User: The target is a response regulator from Phenylobacterium sp.

Target sequence: MRLRSRGRHGGRYRRLVGRMEFEFRVLAVDADDKICVLLNNLLGDRGFDVMCVSTPVAAYRAVDQEASTLHALIVDIDVGGGRMGFEVARYARRLNGAIPVIFLSSAHHDSVEKFGVPGAAHVAKPFDPGLLVMILRELAAEHT

Starting nanobody, numbered sequentially along the chain: EVQLVESGGGLVQAGGSLRLSCVASGIIVSLHVMAWYRQPPGNERDWVATIFRRSTLYADSVKGRFTVSRDNAKNTLYLQMNSLEPEDTATYYCWDDATRIWGQGTLVTVSS

This is the structural model for those sequences.
Amino acid sequence: MRLRSRGRHGGRYRRLVGRMEFEFRVLAVDADDKICVLLNNLLGDRGFDVMCVSTPVAAYRAVDQEASTLHALIVDIDVGGGRMGFEVARYARRLNGAIPVIFLSSAHHDSVEKFGVPGAAHVAKPFDPGLLVMILRELAAEHT
Amino acid sequence: EVQLVESGGGLVQAGGSLRLSCVASGIIVSLHVMAWYRQPPGNERDWVATIFRRSTLYADSVKGRFTVSRDNAKNTLYLQMNSLEPEDTATYYCWDDATRIWGQGTLVTVSS
Repeated sequence: MRLRSRGRHGGRYRRLVGRMEFEFRVLAVDADDKICVLLNNLLGDRGFDVMCVSTPVAAYRAVDQEASTLHALIVDIDVGGGRMGFEVARYARRLNGAIPVIFLSSAHHDSVEKFGVPGAAHVAKPFDPGLLVMILRELAAEHT
Repeated sequence: EVQLVESGGGLVQAGGSLRLSCVASGIIVSLHVMAWYRQPPGNERDWVATIFRRSTLYADSVKGRFTVSRDNAKNTLYLQMNSLEPEDTATYYCWDDATRIWGQGTLVTVSS
């Protein structure tokens, strides 16, 4: 709801409890710890459960364990130092064919159209956290 | 090469309407956060609207009067501007967040 809220009431916290409040699980893959801190702070209060990993190896393991339950993947193109973000996204799509993907990159990166995965969003760093939330909500609505 | 080309600007009387277009090449507009900005004469560029998929955001000064939209088949963004006022006079620019590329701009002049 978000919260917020409204309606009949006593039901407000009932809505929180009996709801299976939509838990939206996100895997974030970025070597920069500041990105992980930002994503956890920004998204945690908005109903997203963010798992952050900083290497391609950790990302493959997380995808192996979570592919069927992940609602989105946010991945830095340059993780691992060689554009391994594209490979992580392709791997995730092999295990969950429609998983929403957001690629993060330095500015002026133009390879997502060629080497990305269908329908993936592309966001340059530094990014506005509010825009990232908007993107995630749109992709979540498309996926469900 | 990424290129954004705006069109549709012109002279219009106060209260009138215009629709601006931004044709993109080198990117797929539905994959990007895209925006309209405007630069009034002698001033800095001001944010007008942002679009990603079906989500839109507007500056307070244009809410209810301007609508941003997209045609994926033509790879084109639109800005529908209604109830135009002299204060809306500016060069309007299309912007792509991921590549940080600006279009060349299209001039809108609103006469009183």

Model: All structures and binding effects here are model predictions, so experiments could show something different.

User: What does A98H do, in the binder's CDR3?

Model: Predicted affinity decreases sharply. Ala98 rests against His122 on a target strand, whereas the histidine mutant cannot be placed on the target with confidence. A ring is probably too bulky for a spot that suits a methyl group. The starting sequence remains the working design.

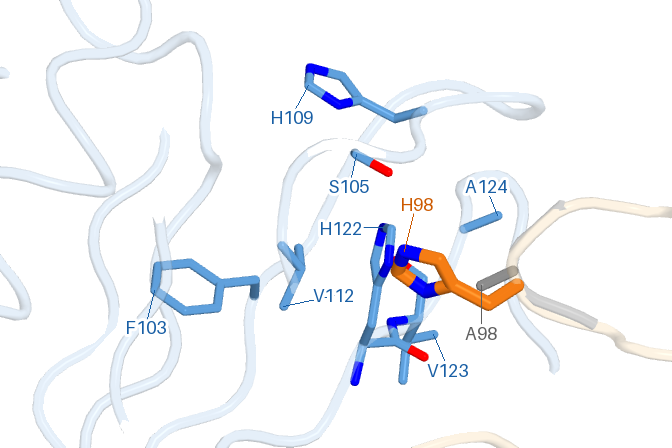
A98H overlaid on the starting pose near target His122, Val123 and Ala124, with the old side chain gray, the new one orange and target residues blue. Only one of the repeated predictions is pictured each time, with dashes for its possible hydrogen bonds; some don't hold up in repeat predictions, and the text doesn't count them.

User: And D97E, next door?

Model: Computed binding goes up. Asp97 only grazes the target's Val123 and Ala124, while Glu97 makes a hydrogen bond to the Ala124 backbone. The extra methylene seems to give the same negative charge enough reach to engage the strand. D97E joins the working design.

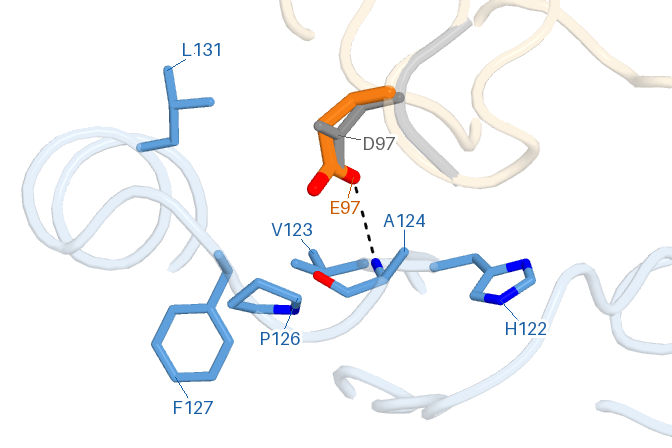
D97E beside target Val123, Ala124 and Leu131.

User: What about V33L in CDR1?

Model: Predicted affinity decreases, so Val33 stays. Valine sits against Leu131 and Ile135 on a target helix. Leucine keeps those contacts and reaches Met134 too, but the binder's Phe52 loses Met134 and its Leu31 loses target Glu113. The longer side chain may gain its contact by crowding its neighbors.

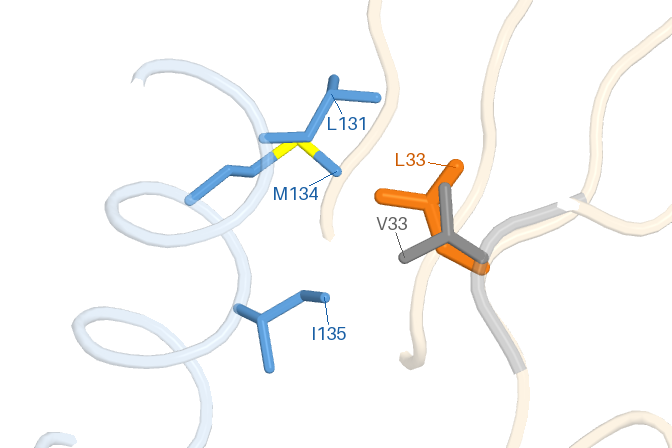
V33L with target Leu131, Met134 and Ile135.

User: How does A98G fare?

Model: Computed binding goes down, and alanine is retained. Glycine trades the methyl's contact with target His122 for a backbone hydrogen bond to it. The binder's Glu97 and Arg100 gain contacts, but its Leu31 loses target Glu113, Gly119 and a backbone hydrogen bond with His122. CDR3 appears to settle closer at CDR1's expense. Position 98 seems to need a small side chain, but more than none.

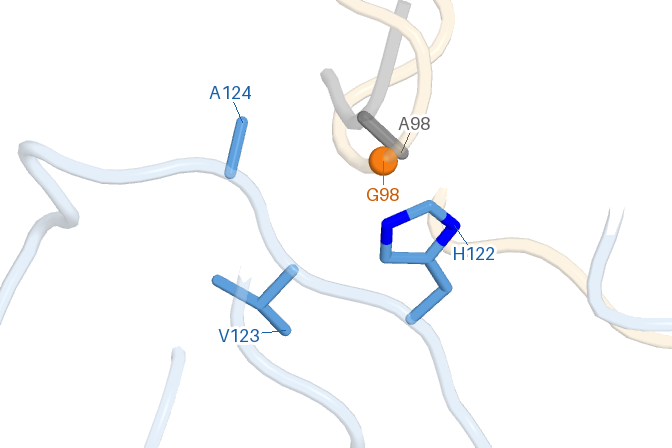
A98G next to target His122, Val123 and Ala124.

User: In CDR2, what happens with R53P?

Model: There is a large decrease in predicted affinity, and the mutation is dropped. Arg53 forms a salt bridge with target Glu142, lies along Glu138 and hydrogen-bonds to the Gly119 backbone. With proline, no reliable binding arrangement emerges. It offers neither the charge nor the hydrogen-bond donors, and its ring may also distort the loop.

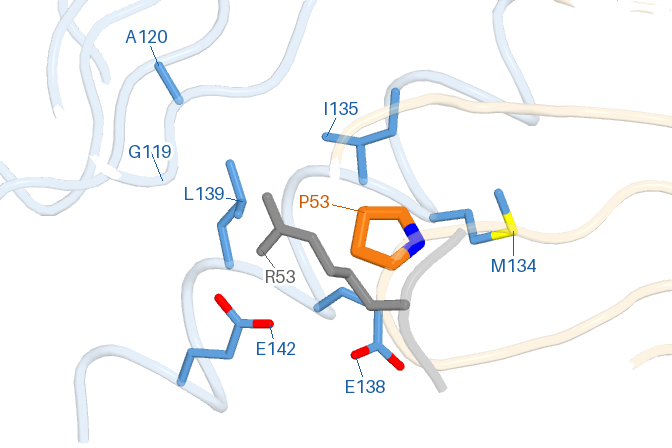
R53P overlaid on the working design's pose near target Gly119, Glu138 and Glu142.

User: And R53V at the same position?

Model: Computed binding again goes down steeply, so Arg53 stays. The placement of this mutant is also uncertain. Valine is short, branched and uncharged, a likely mismatch for a site where arginine spans from the target's Gly119 loop to the acidic side of its helix.

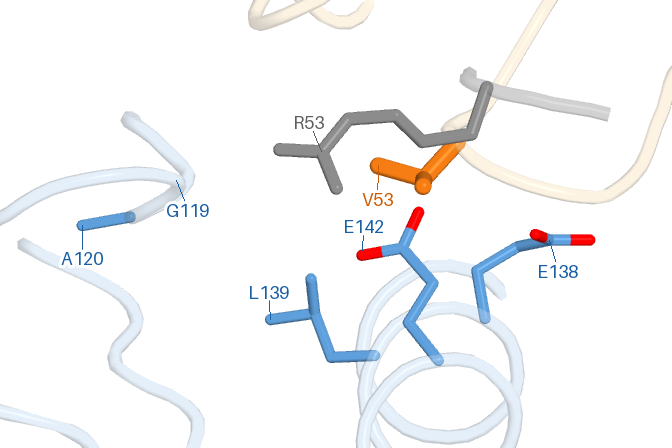
R53V overlaid on the working design's pose, with target Gly119, Glu138 and Glu142.

User: What is the effect of L31V in CDR1?

Model: Predicted affinity decreases greatly, and Leu31 is kept. Leucine touches target Glu113 and Gly119 and pairs its backbone with His122, while valine holds no lasting contact. The binder's Ile28 also lets go of Glu113, and its Ser55 loses a backbone hydrogen bond to target Glu138, although Arg54, Glu97 and Arg100 gain contacts. Branching close to the backbone may disfavor the shape this loop needs.

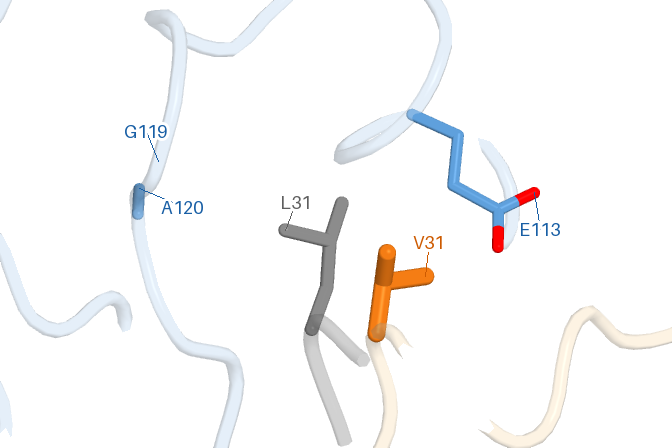
L31V near target Glu113, Gly119 and Ala120.

User: What does T99L do in CDR3?

Model: Computed binding is about the same, so Thr99 stays. Threonine has no persistent partner in the working design, and leucine merely brushes the target's His109, Asp110 and His122. Meanwhile the binder's Glu97 exchanges its hydrogen bond to target Ala124 for contact with Leu131. At this polar edge, a hydrophobic side chain seems to find little to bury.

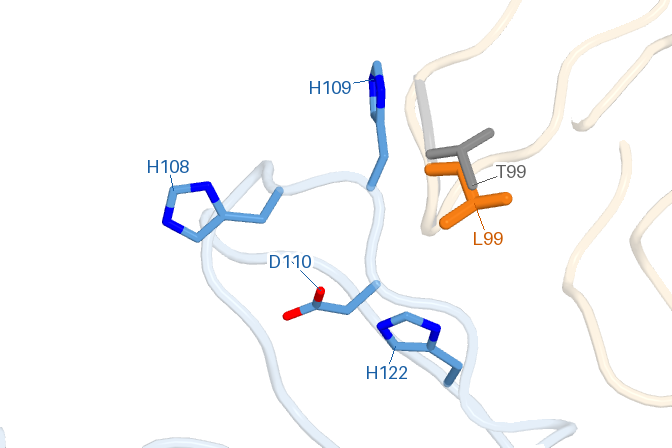
T99L beside target His109, Asp110 and His122.

User: What about L31I/S55G, across CDR1 and CDR2?

Model: Predicted affinity decreases heavily, and neither mutation is adopted. Leu31 contacts the target's Glu113, Gly119 and His122, while Ser55 lies against Met134 and hydrogen-bonds to Glu138 through both side chain and backbone. The double mutant has no dependable docked structure. Isoleucine branches near the backbone as valine does, and glycine removes the serine hydroxyl, so either or both could be responsible.

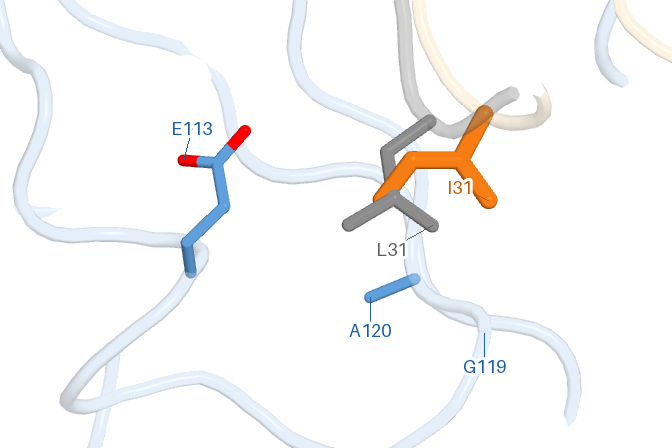
L31I overlaid on the working design's pose near target Glu113, Gly119 and Ala120.

User: How does V33P compare?

Model: Predicted affinity hardly changes, and the working design keeps valine. Proline covers the same target residues, Leu131 and Ile135. The binder's Phe52 loses target Met134, and its Glu97 again swaps the Ala124 hydrogen bond for contact with Leu131. A compact nonpolar side chain appears sufficient here. Since V33L also costs Phe52 that contact, its loss alone is unlikely to explain the leucine result.

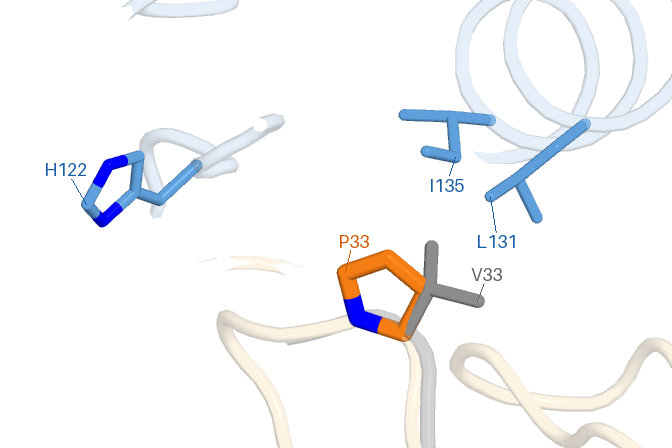
V33P against target Leu131 and Ile135.

User: And R53G/R54K in CDR2?

Model: Computed binding goes down, so both arginines stay. Gly53 gives up the salt bridge to target Glu142 and the hydrogen bond to Gly119, leaving only a glancing contact with Glu138. Position 54 skims Glu138 as either arginine or lysine, and the binder's Leu31 loses target Glu113. Removing Arg53 is the likelier cause, though the pair does not isolate it. The drop is milder than with proline or valine, hinting that those also pay for their shape.

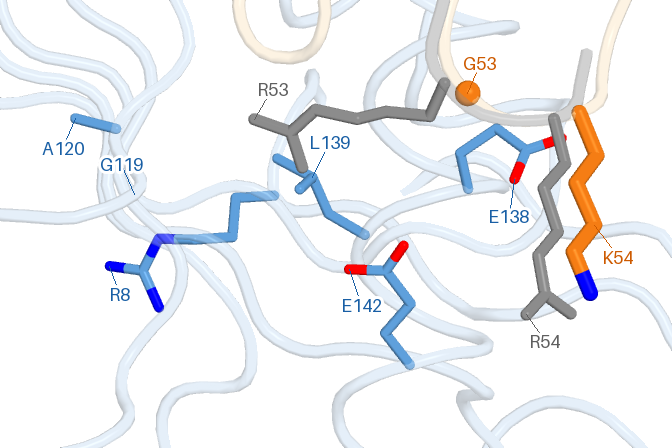
R53G/R54K with target Gly119, Glu138 and Glu142.

User: What happens with F52L, also in CDR2?

Model: Predicted affinity decreases by a wide margin, and Phe52 is retained. Its ring nestles between the target's strand residue Ala121 and the helix residues Met134, Ile135, Glu138 and Leu139. With leucine, it is unclear how the binder would sit. Leucine is hydrophobic too, but probably lacks the size and flat face to fill this mostly nonpolar hollow.

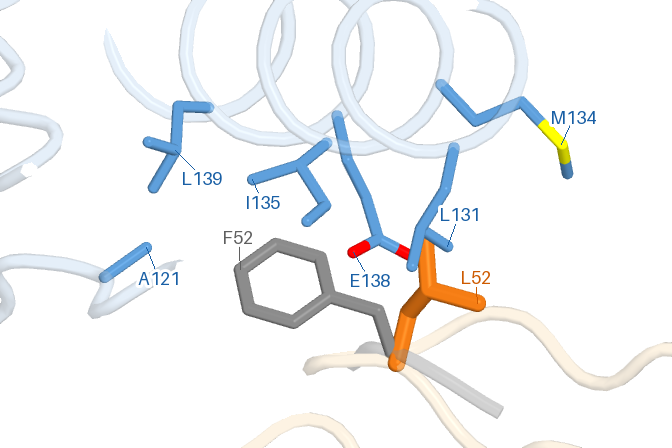
F52L overlaid on the working design's pose among target Ala121, Met134, Ile135 and Leu139.

User: What does L31E/R100M do, across CDR1 and CDR3?

Model: Computed binding goes up substantially, and both mutations enter the working design. Arg100 hydrogen-bonds to the backbone of target Pro126, whereas Met100 settles against Ser105, Ser106, Ala107 and Ala124. A flexible, uncharged side chain plausibly suits these small residues. The binder's Leu57 also gains target Leu131.

Glu31 looks less helpful: it gives up leucine's contacts and sits near the like charge of target Glu113, with which the binder's Ile28 loses touch. The contacts point toward methionine as the source of the gain, but neither mutation is tested alone. Similar CDR1 contacts vanish in L31V, so their loss probably does not account for that result by itself.

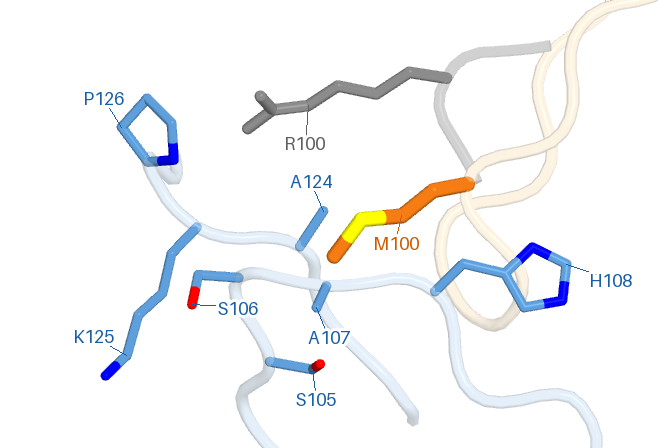
R100M beside target Ser105, Ser106, Ala107, Ala124 and Pro126.

User: How does F52Y/R53E fare in CDR2?

Model: A steep decrease in predicted affinity leaves the working design unchanged. Phe52 contacts target Ala121, Ile135, Glu138 and Leu139, and Arg53 engages Gly119, Glu138 and Glu142. The mutant yields no trustworthy complex. Tyrosine would bring a hydroxyl into a largely nonpolar hollow, and glutamate would face the target's own glutamates. Both are plausible penalties, and they cannot be separated here.

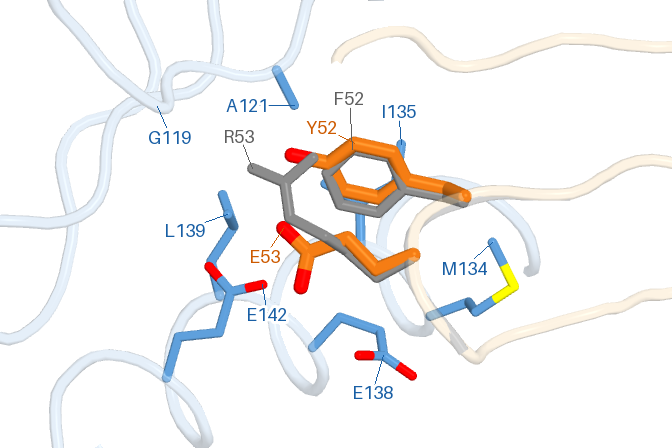
F52Y/R53E overlaid on the working design's pose near target Ala121, Ile135, Glu138 and Glu142.

User: And L57E, further along CDR2?

Model: Computed binding goes down, so leucine stays. Leu57 covers the target's Leu131 and Met134. Glutamate keeps only Met134, and the binder's Val33 loses Leu131 as well. A charged group is probably a poor cover for this greasy stretch of helix.

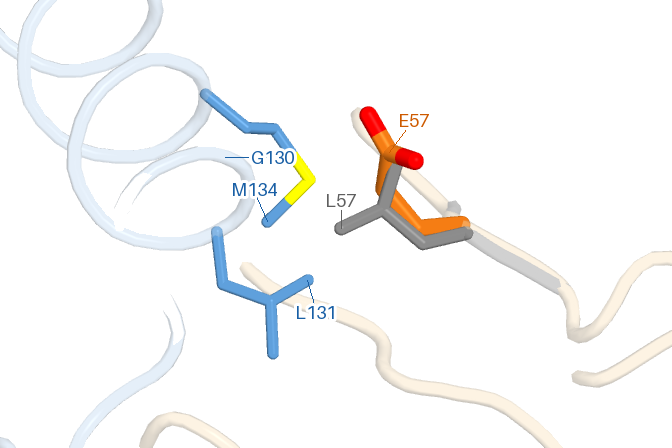
L57E with target Gly130, Leu131 and Met134.

User: What about V33F in CDR1?

Model: Predicted affinity decreases drastically, and Val33 is kept. Valine fits against target Leu131 and Ile135, but the phenylalanine mutant finds no convincing position on the target. The series suggests a size limit: valine and proline fit, leucine is somewhat too big, and an aromatic ring is far too big.

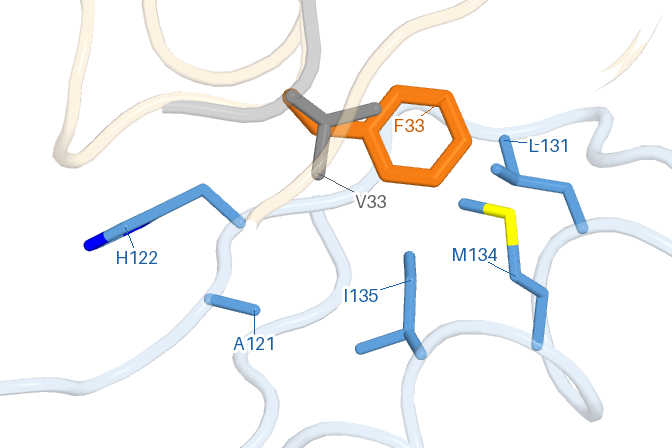
V33F overlaid on the working design's pose near target Leu131, Met134 and Ile135.

User: What does G26Y do, at the start of CDR1?

Model: Computed binding is essentially unchanged, and glycine stays. Gly26 only grazes target Glu113, and tyrosine finds no stable partner. The binder's Met100 loses target Ser105 without evident cost. Position 26 seems too peripheral for a large side chain to matter.

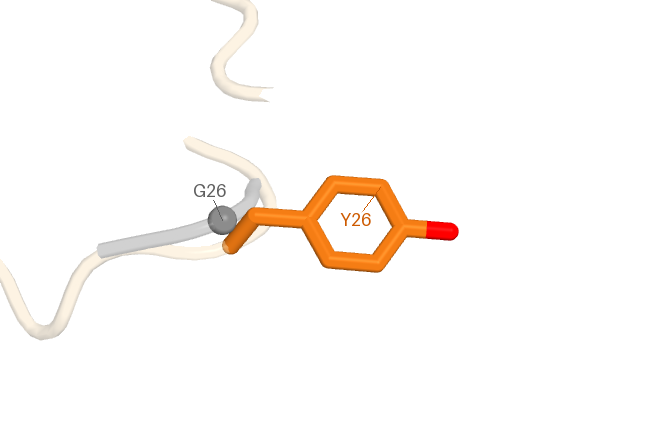
G26Y, with no target residue close enough to be drawn.

User: Which design comes out best, and what does this target want from a binder?

Model: The best carries L31E/D97E/R100M. Its predicted affinity is far above that of the starting nanobody, though its modelled interface is only moderately certain.

Final sequence: EVQLVESGGGLVQAGGSLRLSCVASGIIVSEHVMAWYRQPPGNERDWVATIFRRSTLYADSVKGRFTVSRDNAKNTLYLQMNSLEPEDTATYYCWDEATMIWGQGTLVTVSS

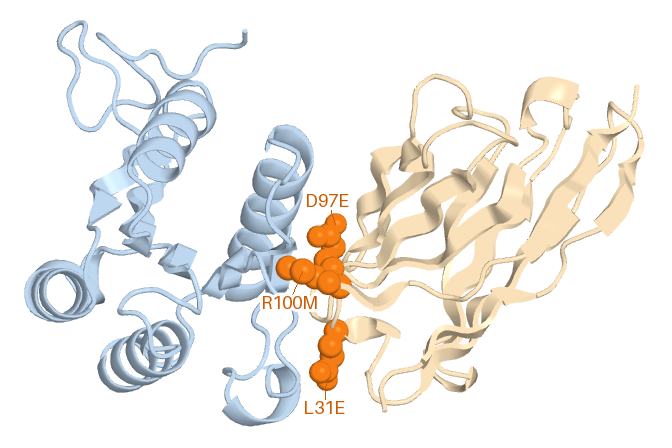
The whole final complex, with the target pale blue, the binder pale orange and the side chains that differ from the start as orange spheres.

The predictions favor a closely fitted hydrophobic cover for the target helix bearing Leu131, Met134, Ile135 and Leu139. On the binder, that means phenylalanine at 52, a compact valine or proline at 33, and a nonpolar residue such as leucine at 57. The acidic side of that helix favors Arg53, which reaches target Glu142 and the Gly119 backbone. The binder's Ser55 hydrogen-bonds to target Glu138, though its contribution is never isolated.

Along the target's His122 to Ala124 strand, the predictions favor alanine at binder position 98 and glutamate over aspartate at 97. The binder's Met100 fits beside target Ser105 to Ala107, but its predicted benefit is established only together with Glu31. The larger side chains tried at binder positions 26 and 99 make little difference.

The changes to avoid, on these predictions, are extra bulk at binder positions 33 or 98, glycine at 98, a smaller side chain at 52, replacing Arg53, a negative charge at 57, and valine or possibly isoleucine at 31.